Antibody Fv variants against UPF0434 protein G3I18_36475

The target is UPF0434 protein G3I18_36475: MKPDDPLLRILACPLDKGPLRLLAADDGEGEALYNPRLRRRYPVVDGIPQLLPSSGEQVPEEEHERLLARAAEAPGTAP

The starting Fv, numbered sequentially along each chain: VH: QVQLVQSGAEVKKPGASVKVSCKASGYTFTNFEIHWVRQAPGQGLEWMGYIDPKKGTINYNEKFKGKATMTSDTSASTAYMELSSLRSDDTAVYYCARYDFGISGLTYWGQGTTVTVSS VL: DIVMTQSPSTLSASVGDRVTITCKASQSVNLMLAWYQQKPGKAPKLLISDAIILQSGVPSRFSGSGSGTEFTLTISSLQPDDFATYFCQQRSRSPYTFGQGTKLEIK

A model of the two together, with the target as the first chain:
């Protein structure tokens, strides 16, 4: 999934309905969509976001800054 | 079946130490944080901190830094919490609990270990 | 530290009543709040995570609502098994503080 993928503008976190940031696949970590407000990540499997509430996992507080530094800017942010 | 079994009740004098164990079974021990929560008699719950058994990282509630020492033995699937320099206000039930990141909560709890500190 | 304040501290109610318990945070915790039930002599049991997500095996008469600084646990029709103490816990920022508890007693 590309950082400027138009789909990122319409995708929302199933819990707070807010924007998600793309996390590219990394060593030992798969591609994901990240909610930095709830520290919650959702897997992207074969380019398909898994956005059921049960598909997400909380990210530990100590990992948040690392993931935020990796995350692409959320493209659905106003305007 | 996920289970956390804690060591038995302890009676200690002020100034002593105690080490509470929390033996895990029914899951891969290193994949989950173990949190420690205390409850003084007739009081509410107080979060003490957690240990990540895989990384060995520990996050203490600042209130308990220097009082509590959290460790784990991955070969025994057991978490430990040692309390030092015990005072009467350390009298409480101490729980271990497994944190589940998918659920975002403490889903499995030990039965609790009562520590009584009296002169 | 984020202070979690529950109200009321004690609540008396009858079987069949609708019960509401409130938890207030001293600063926003977004949706990062859980509700626990504890019976005397027992460990707490997780009821609701992320403010609104009902846990498997928890009766549907339990529900959670709220976001930010104010949260509510509701029991729509109180049953005998529901008399217990209820705690909220935030997980937004360490230390992950609990509310002081709400004791739900039979009237």
């Amino acid at each position: 999934m590309k950082p400027d993928d138009p789909l990122l503008r319409i995708l929302a976190c199933p819990l707070d309905k807010g924007p998600l940031r793309l996390l590219a696949a990394d060593d030992g970590e798969g591609e994901a969509l990240y909610n930095p407000r709830l520290r919650r990540r959702y897997p992207v499997v074969d380019g398909i976001p898994q956005l059921l509430p049960s598909s997400g996992e909380q990210v530990p507080e100590e990992e948040h800054e690392r993931l935020l530094a990796r995350a692409a800017e959320a493209p659905g942010t106003a305007p | 079946q996920v289970q956390l079994v804690q060591s038995g009740a302890e009676v200690k004098k002020p100034g002593a130490s105690v080490k509470v164990s929390c033996k895990a079974s029914g899951y891969t021990f290193t994949n989950f944080e173990i949190h420690w929560v205390r409850q003084a008699p007739g009081q509410g719950l107080e979060w003490m901190g957690y240990i990540d058994p895989k990384k060995g990282t520990i996050n203490y509630n600042e209130k308990f830094k220097g009082k509590a020492t959290m460790t784990s033995d991955t070969s025994a699937s057991t978490a430990y919490m040692e309390l030092s320099s015990l005072r009467s206000d350390d009298t409480a039930v101490y729980y271990c609990a497994r944190y589940d990141f998918g659920i975002s909560g403490l889903t499995y709890w030990g039965q609790g270990t009562t520590v009584t500190v009296s002169s | 530290d984020i202070v979690m304040t529950q109200s009321p501290s004690t609540l008396s109610a009858s079987v069949g009543d609708r019960v509401t318990i409130t938890c207030k945070a001293s600063q926003s915790v977004n949706l990062m709040l859980a509700w626990y039930q504890q019976k005397p002599g027992k460990a707490p049991k997780l009821l609701i995570s992320d403010a609104i997500i009902l846990q498997s095996g928890v009766p549907s008469r339990f529900s959670g609502s709220g976001s930010g600084t104010e949260f509510t646990l509701t029991i729509s029709s109180l049953q005998p098994d529901d008399f217990a103490t209820y705690f909220c816990q935030q997980r937004s920022r360490s230390p992950y503080t609990f509310g002081q508890g709400t004791k739900l007693e039979i009237k």

Every structure, and every gain, loss or lack of change described here, is a computed estimate rather than a measurement.

VL Met32Gln is expected to hurt greatly relative to the starting design. The CDR-L1 methionine rests against target Leu38, whereas the glutamine variant cannot be placed reliably on the target. A polar amide is probably a poor partner for this leucine.

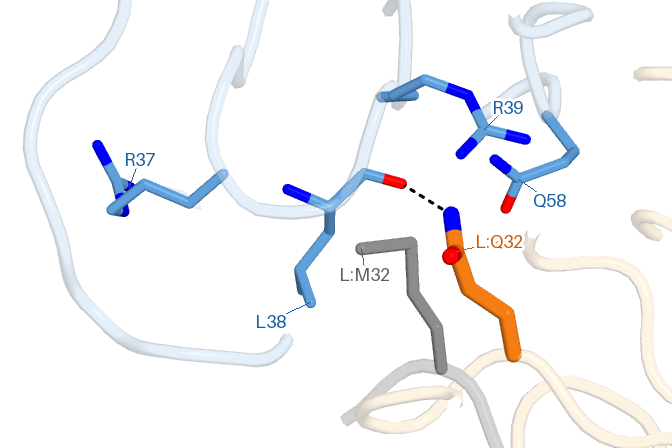
VL Met32Gln, with the old side chain in gray, the new one in orange, and target Arg37, Leu38, Arg39 and Gln58 in blue. Each close-up shows one of several predicted models, with close polar atoms joined by dashes; the discussion ignores those that don't recur across predictions.

With VH Tyr99Leu + VL Arg91Gln, the modelled interface deteriorates sharply. VH Tyr99 in CDR-H3 lies against target Gln58 and hydrogen-bonds to it, while the backbone of VL Arg91 in CDR-L3 bonds to target Arg39. The variant has no dependable binding geometry, and the effects of the two swaps cannot be separated.

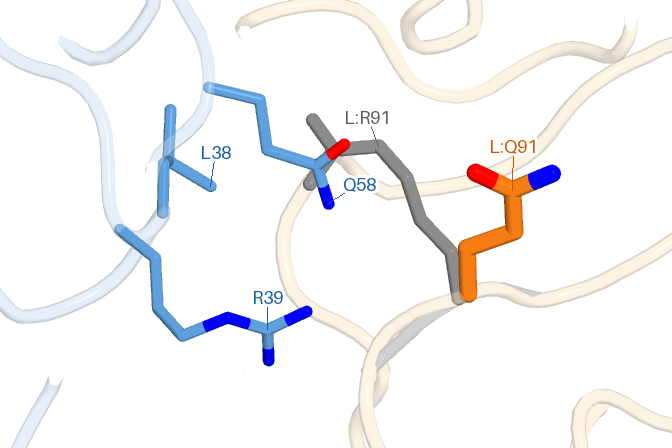
VL Arg91Gln, overlaid on the earlier design's pose, with target Leu38, Arg39 and Gln58.

The VL Asn30Thr variant is predicted to bind more weakly. The CDR-L1 asparagine hydrogen-bonds to the backbone of target Arg37. A shorter, branched threonine may fit this site less well, but its placement is too uncertain to establish the cause.

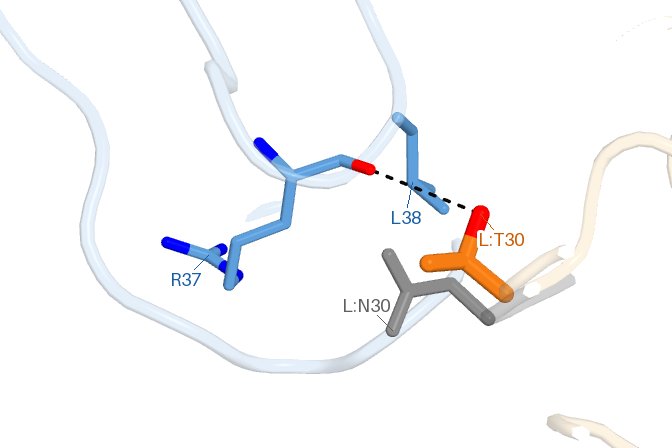
VL Asn30Thr beside target Arg37 and Leu38.

VH Tyr99Gln + VL Tyr96Lys is expected to hurt severely. The swaps remove aromatic side chains that hydrogen-bond to target Gln58 from CDR-H3 and to target Glu61 from CDR-L3. Although lysine could in principle pair with the glutamate, no convincing complex emerges.

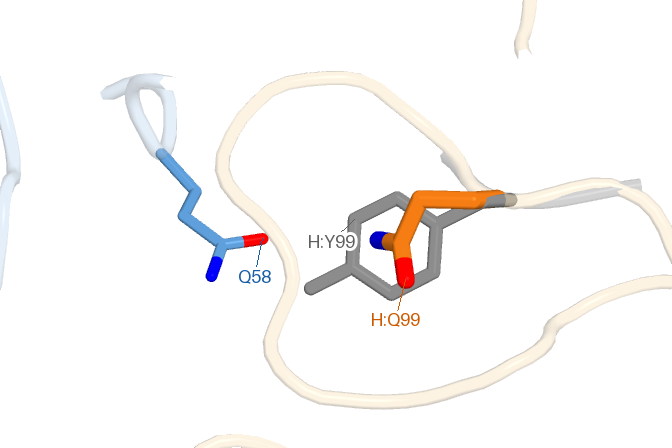
VH Tyr99Gln, superposed on the earlier design's pose, with target Gln58.

For VH Asn59Lys + VL Arg91Met, predicted binding is far weaker. VH Asn59 in CDR-H2 only grazes target Glu61, and VL Arg91 sits near the similarly charged target Arg39. Both swaps look electrostatically reasonable, yet the variant finds no well-defined position, a result these contacts do not explain.

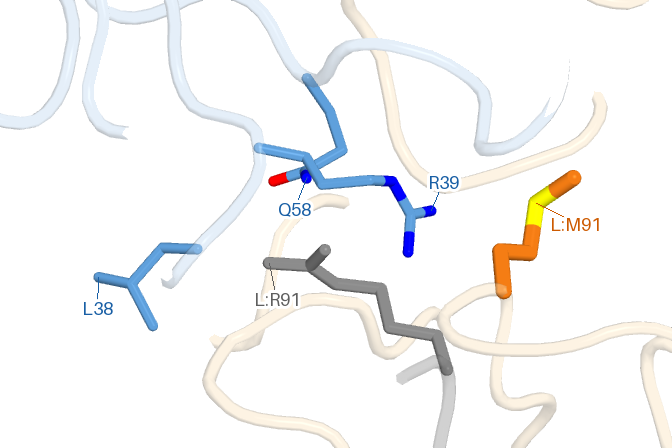
VL Arg91Met near target Leu38, Arg39 and Gln58.

With VH Gly102Lys, the modelled interface improves greatly, and this variant replaces the start as the best design so far. The CDR-H3 glycine offers a backbone hydrogen bond to target Arg40; the lysine instead lies along target Glu57. Its long side chain probably helps by adding contact surface and bringing positive charge toward an acidic residue.

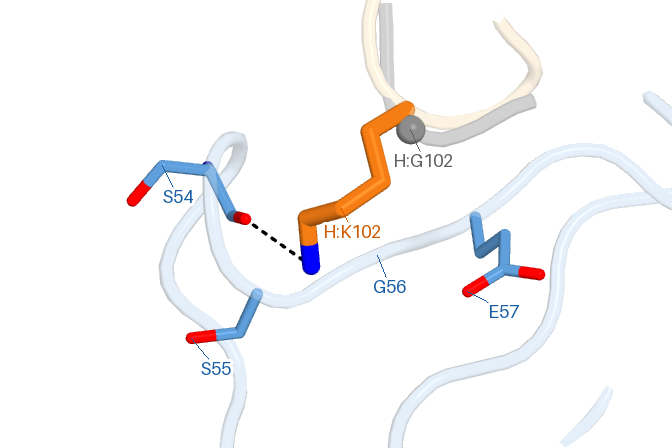
VH Gly102Lys with target Ser54, Ser55, Gly56 and Glu57.

Adding VH Glu33Lys + VL Leu31His is predicted to make the Fv bind much more weakly. VH Glu33 in CDR-H1 lies near target Glu62, so reversing its charge could ease a repulsion. However, VL Leu31 in CDR-L1 nestles against target Leu15, Asp16 and Leu38, and losing that largely hydrophobic fit may outweigh any benefit. The variant yields no trustworthy structure to test this.

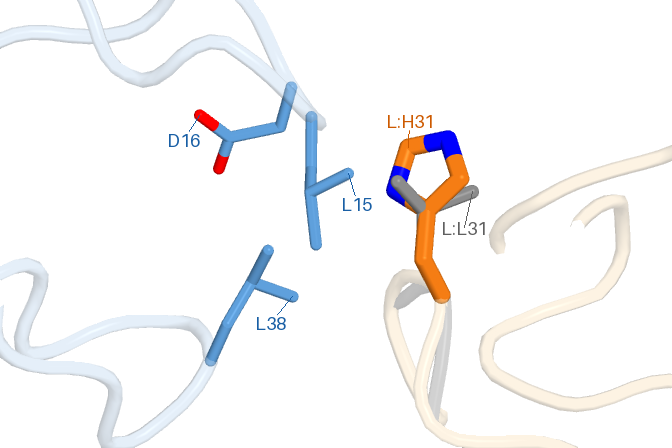
VL Leu31His, laid over the earlier design's pose, with target Leu15, Asp16 and Leu38.

VL Leu31Trp + VL Met32Val is expected to hurt badly. In the best design so far, VL Leu31 meets target Leu15, Asp16 and Leu38, and VL Met32 meets target Leu38, Arg39 and Gln58. Both replacements are hydrophobic, but the binding mode becomes uncertain, suggesting that size and shape matter at one or both positions.

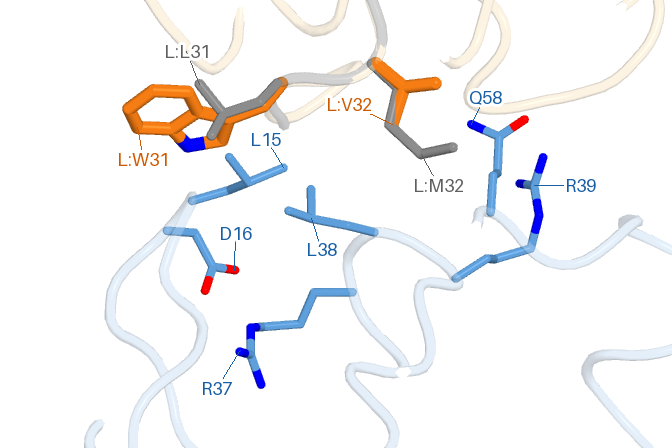
VL Leu31Trp + VL Met32Val, overlaid on the earlier design's pose, with target Leu15, Asp16, Arg37, Leu38, Arg39 and Gln58.

The VL Asp50Trp + VL Arg91Asp variant is predicted to bind more tightly, and both swaps are carried forward. In CDR-L2, the aspartate touches target Leu15 and forms a salt bridge with target Arg40; tryptophan trades that bridge for broad contact with target Leu15, Leu38, Arg40 and Gln58. VL Asp91 keeps the backbone bond to target Arg39 but lacks the arginine's bond to target Gln58.

The surroundings also adjust. VH Lys102 gains a salt bridge with target Glu57, VH Ser104 settles against target Gln58, and VL Asn30 reaches target Leu38. Hydrogen bonds from VH Tyr99 to target Gln58 and from VH Ser104 to target Arg40 disappear, as does the contact of VH Phe101 with target Glu57. Wider packing and a better charge match near target Arg39 may both contribute.

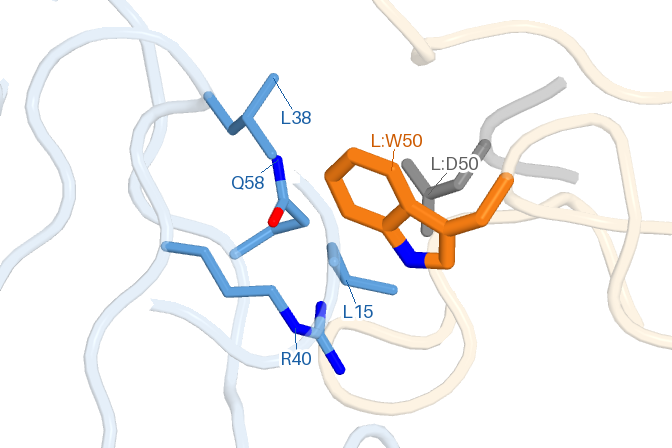
VL Asp50Trp with target Leu15, Leu38, Arg40 and Gln58.

After VH Thr57Pro + VH Ser104Gly, the modelled interface deteriorates markedly. The CDR-H2 threonine hydrogen-bonds to target Glu62, and the CDR-H3 serine touches target Gln58. Neither replacement holds a lasting contact, although VL Leu31 regains one with target Leu38. Proline restricts a backbone and glycine loosens it, so altered loop shapes may add to the cost.

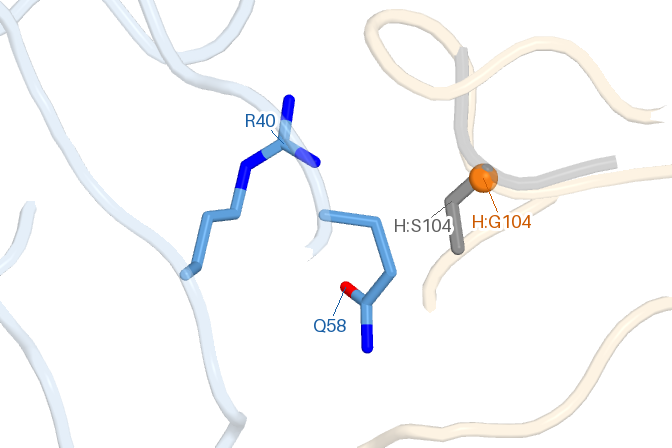
VH Ser104Gly near target Arg40 and Gln58.

VH Lys55Arg + VH Phe101Lys is expected to help, and the pair joins the best design so far. In CDR-H2, VH Lys55 forms a salt bridge with target Glu63, whereas arginine bridges both target Glu62 and Glu63 and rests against the latter. VH Lys101 gives up the phenylalanine's packing against target Gln58 and Pro60 but preserves the bond between its backbone and that of target Gln58. It also touches target Glu57 and bonds through its backbone to target Arg40.

Elsewhere, VH Glu33 no longer sits close to target Glu62, and VH Lys102 loses its salt bridge. The net gain plausibly reflects a better match to the target's acidic stretch, though neither swap is tested alone.

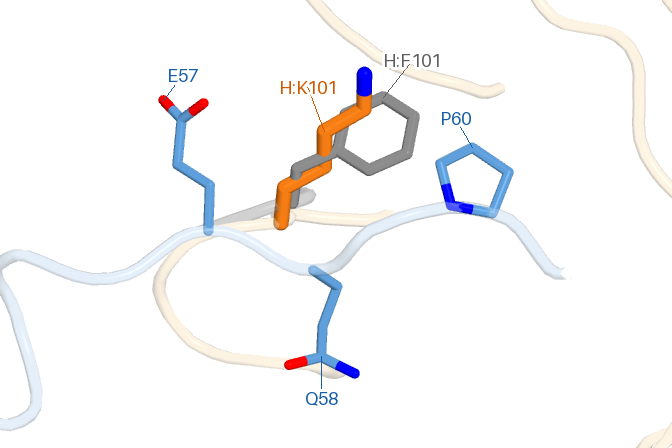
VH Phe101Lys with target Glu57, Gln58 and Pro60.

Far weaker binding is predicted for VL Leu31Phe + VL Ile53Val. VL Leu31 fits against target Leu15 and Asp16, while VL Ile53 in CDR-L2 only brushes target Leu15 and Pro53. The variant cannot be positioned with confidence. A rigid ring may not fit where the leucine does, although a contribution from the valine cannot be excluded.

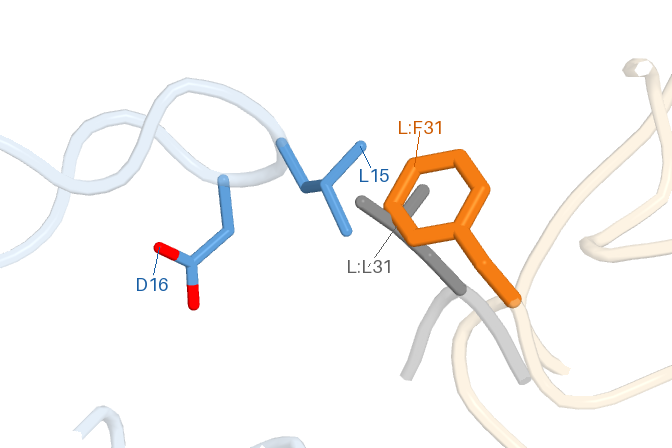
VL Leu31Phe beside target Leu15 and Asp16.

VL Asn30Trp + VL Leu31Arg is expected to hurt greatly. The asparagine bonds to the backbone of target Arg37 and touches target Leu38, and the leucine covers target Leu15 and Asp16. No reliable complex remains after the swaps, perhaps because the added bulk and charge are hard to accommodate beside the target's leucines.

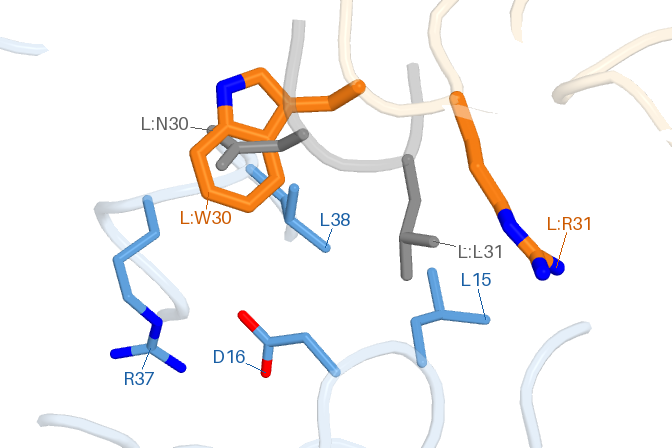
VL Asn30Trp + VL Leu31Arg with target Leu15, Asp16, Arg37 and Leu38.

VL Asn30Pro + VL Ile53Phe leaves predicted binding essentially unchanged and is not carried forward. Proline keeps the contact with target Leu38 but loses the hydrogen bond to target Arg37. Phenylalanine turns a glancing approach to target Leu15 and Pro53 into fuller packing. The loss and gain may cancel, or both may be small.

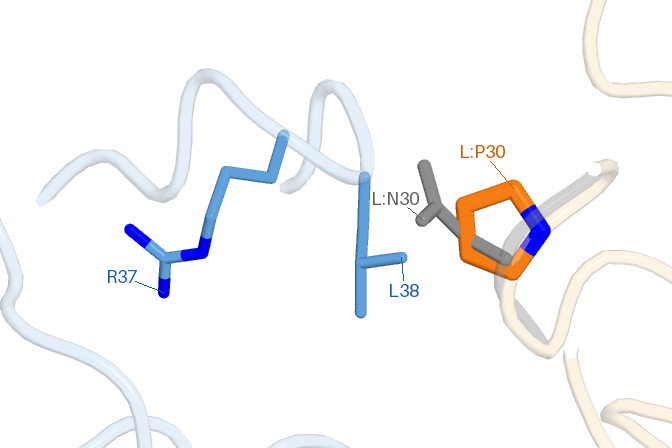
VL Asn30Pro beside target Arg37 and Leu38.

VL Trp50Glu is expected neither to help nor to hurt, so tryptophan stays. Glutamate retains contact with target Leu15 and exchanges the rest of the ring's packing for a salt bridge with target Arg40. VH Ser104 switches from resting on target Gln58 to hydrogen-bonding with it and with target Arg40. VL Leu31 picks up target Leu38, while VH Lys101 loses its backbone bond to target Arg40. Polar pairing and broad aromatic contact appear to serve comparably here.

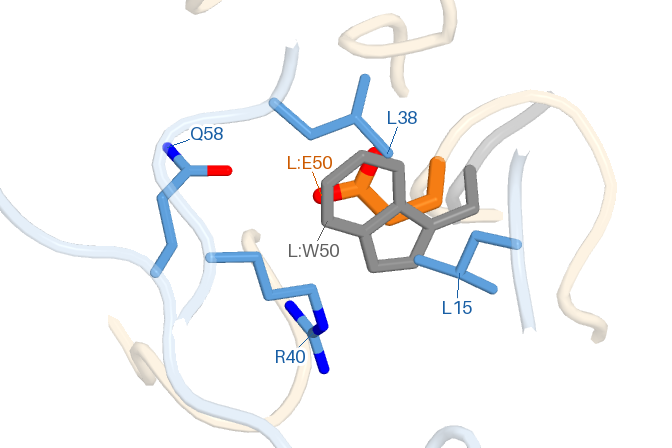
VL Trp50Glu with target Leu15, Leu38, Arg40 and Gln58.

With VH Arg55Thr + VL Asp91Phe, the modelled interface deteriorates. Threonine makes no persistent contact in place of the salt bridges to target Glu62 and Glu63. VL Phe91 keeps the backbone bond to target Arg39, and VH Ser104 again trades packing for hydrogen bonds to target Arg40 and Gln58. The lost bridges are a plausible cause, but removing the negative charge of VL Asp91 may also matter.

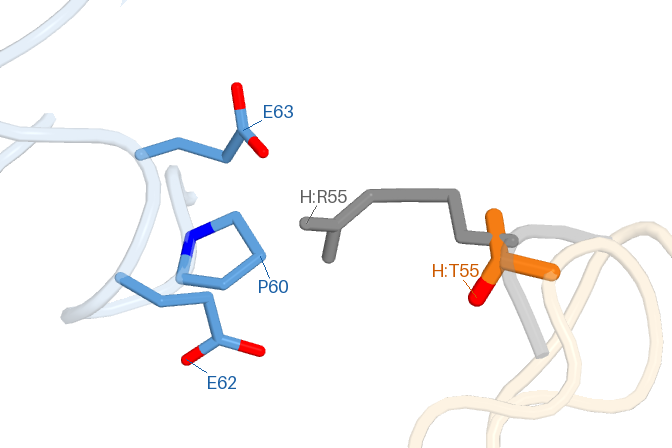
VH Arg55Thr near target Pro60, Glu62 and Glu63.

The VH Tyr99Trp + VH Ser104Gly variant is predicted to bind much more weakly. Both original residues lie against target Gln58; tryptophan maintains its contact, glycine does not, and VL Leu31 gains contact with target Leu38. Both variants containing VH Gly104 fare very poorly, which suggests a role for the serine without isolating it.

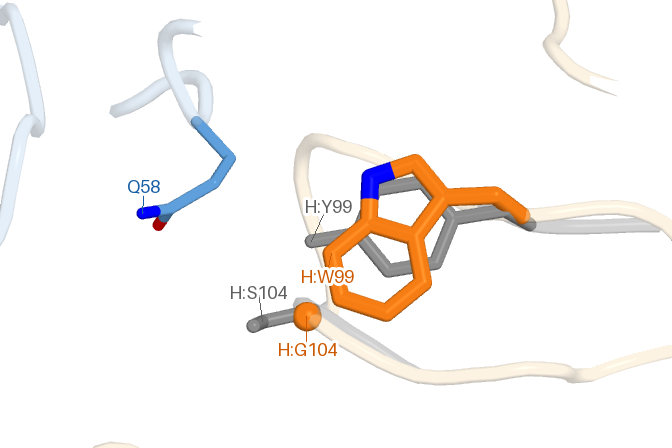
VH Tyr99Trp + VH Ser104Gly with target Gln58.

VH Tyr99Met + VL Asn30Leu is expected to hurt. Methionine does not sustain the tyrosine's contact with target Gln58. Leucine lies against target Arg37 and Leu38 but cannot supply the asparagine's side-chain hydrogen bond. The added nonpolar contact apparently does not make up for what is lost.

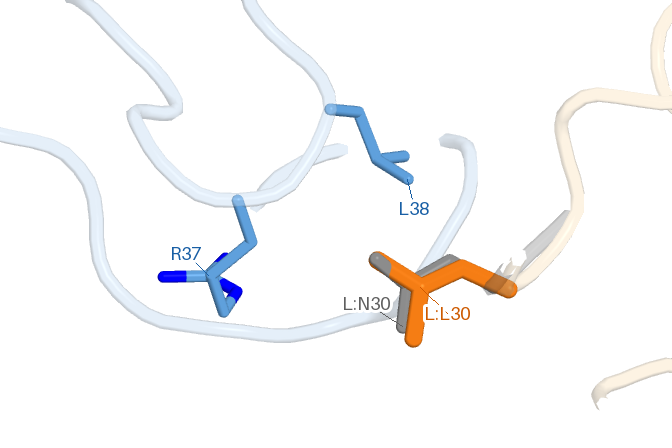
VL Asn30Leu beside target Arg37 and Leu38.

The best design overall carries VH Lys55Arg + VH Phe101Lys + VH Gly102Lys + VL Asp50Trp + VL Arg91Asp. Its interface is modelled with confidence, and it is predicted to bind far more tightly than the start.

Its sequence is: VH: QVQLVQSGAEVKKPGASVKVSCKASGYTFTNFEIHWVRQAPGQGLEWMGYIDPKRGTINYNEKFKGKATMTSDTSASTAYMELSSLRSDDTAVYYCARYDKKISGLTYWGQGTTVTVSS VL: DIVMTQSPSTLSASVGDRVTITCKASQSVNLMLAWYQQKPGKAPKLLISWAIILQSGVPSRFSGSGSGTEFTLTISSLQPDDFATYFCQQDSRSPYTFGQGTKLEIK

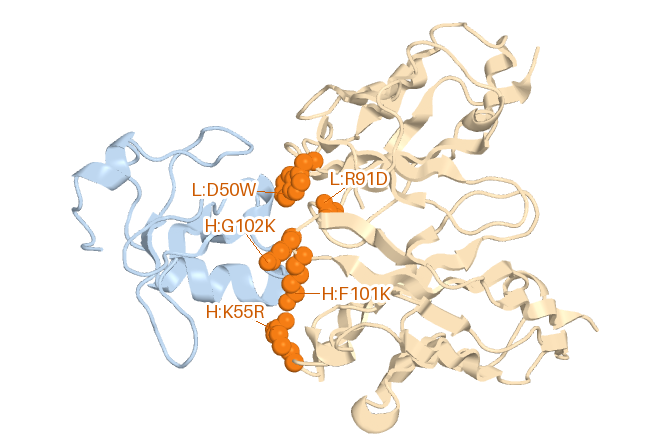
The whole final complex, with the target in pale blue, the binder in pale orange and the side chains that differ from the start as orange spheres.

The predictions favor long, basic side chains facing the target's acidic residues: VH Arg55 at target Glu62 and Glu63, and VH Lys101 and VH Lys102 at target Glu57. Of these, only VH Lys102 shows its benefit in a single swap. Around target Leu15 and Leu38, they favor the nonpolar, nonaromatic VL Leu31 and VL Met32. VL position 50 can hold either tryptophan for broad packing or glutamate for a salt bridge with target Arg40, in both cases alongside VL Asp91.

The favored interface also keeps VH Tyr99 and VH Ser104 against target Gln58, and hydrogen bonds from VL Asn30, VL Tyr96 and VH Tyr50 to target Arg37, Glu61 and Glu62, respectively. Backbone bonds link VH Lys101 to target Gln58, VL Asp91 and VL Ser92 to target Arg39, and VL Ser94 to target Glu61.

Single swaps argue against glutamine at VL position 32 and threonine at VL position 30. With less certainty, because the evidence comes from paired swaps, the predictions also disfavor aromatic or charged replacements for VL Leu31, replacing VH Tyr99, glycine at VH position 104, and a short, neutral side chain at VH position 55.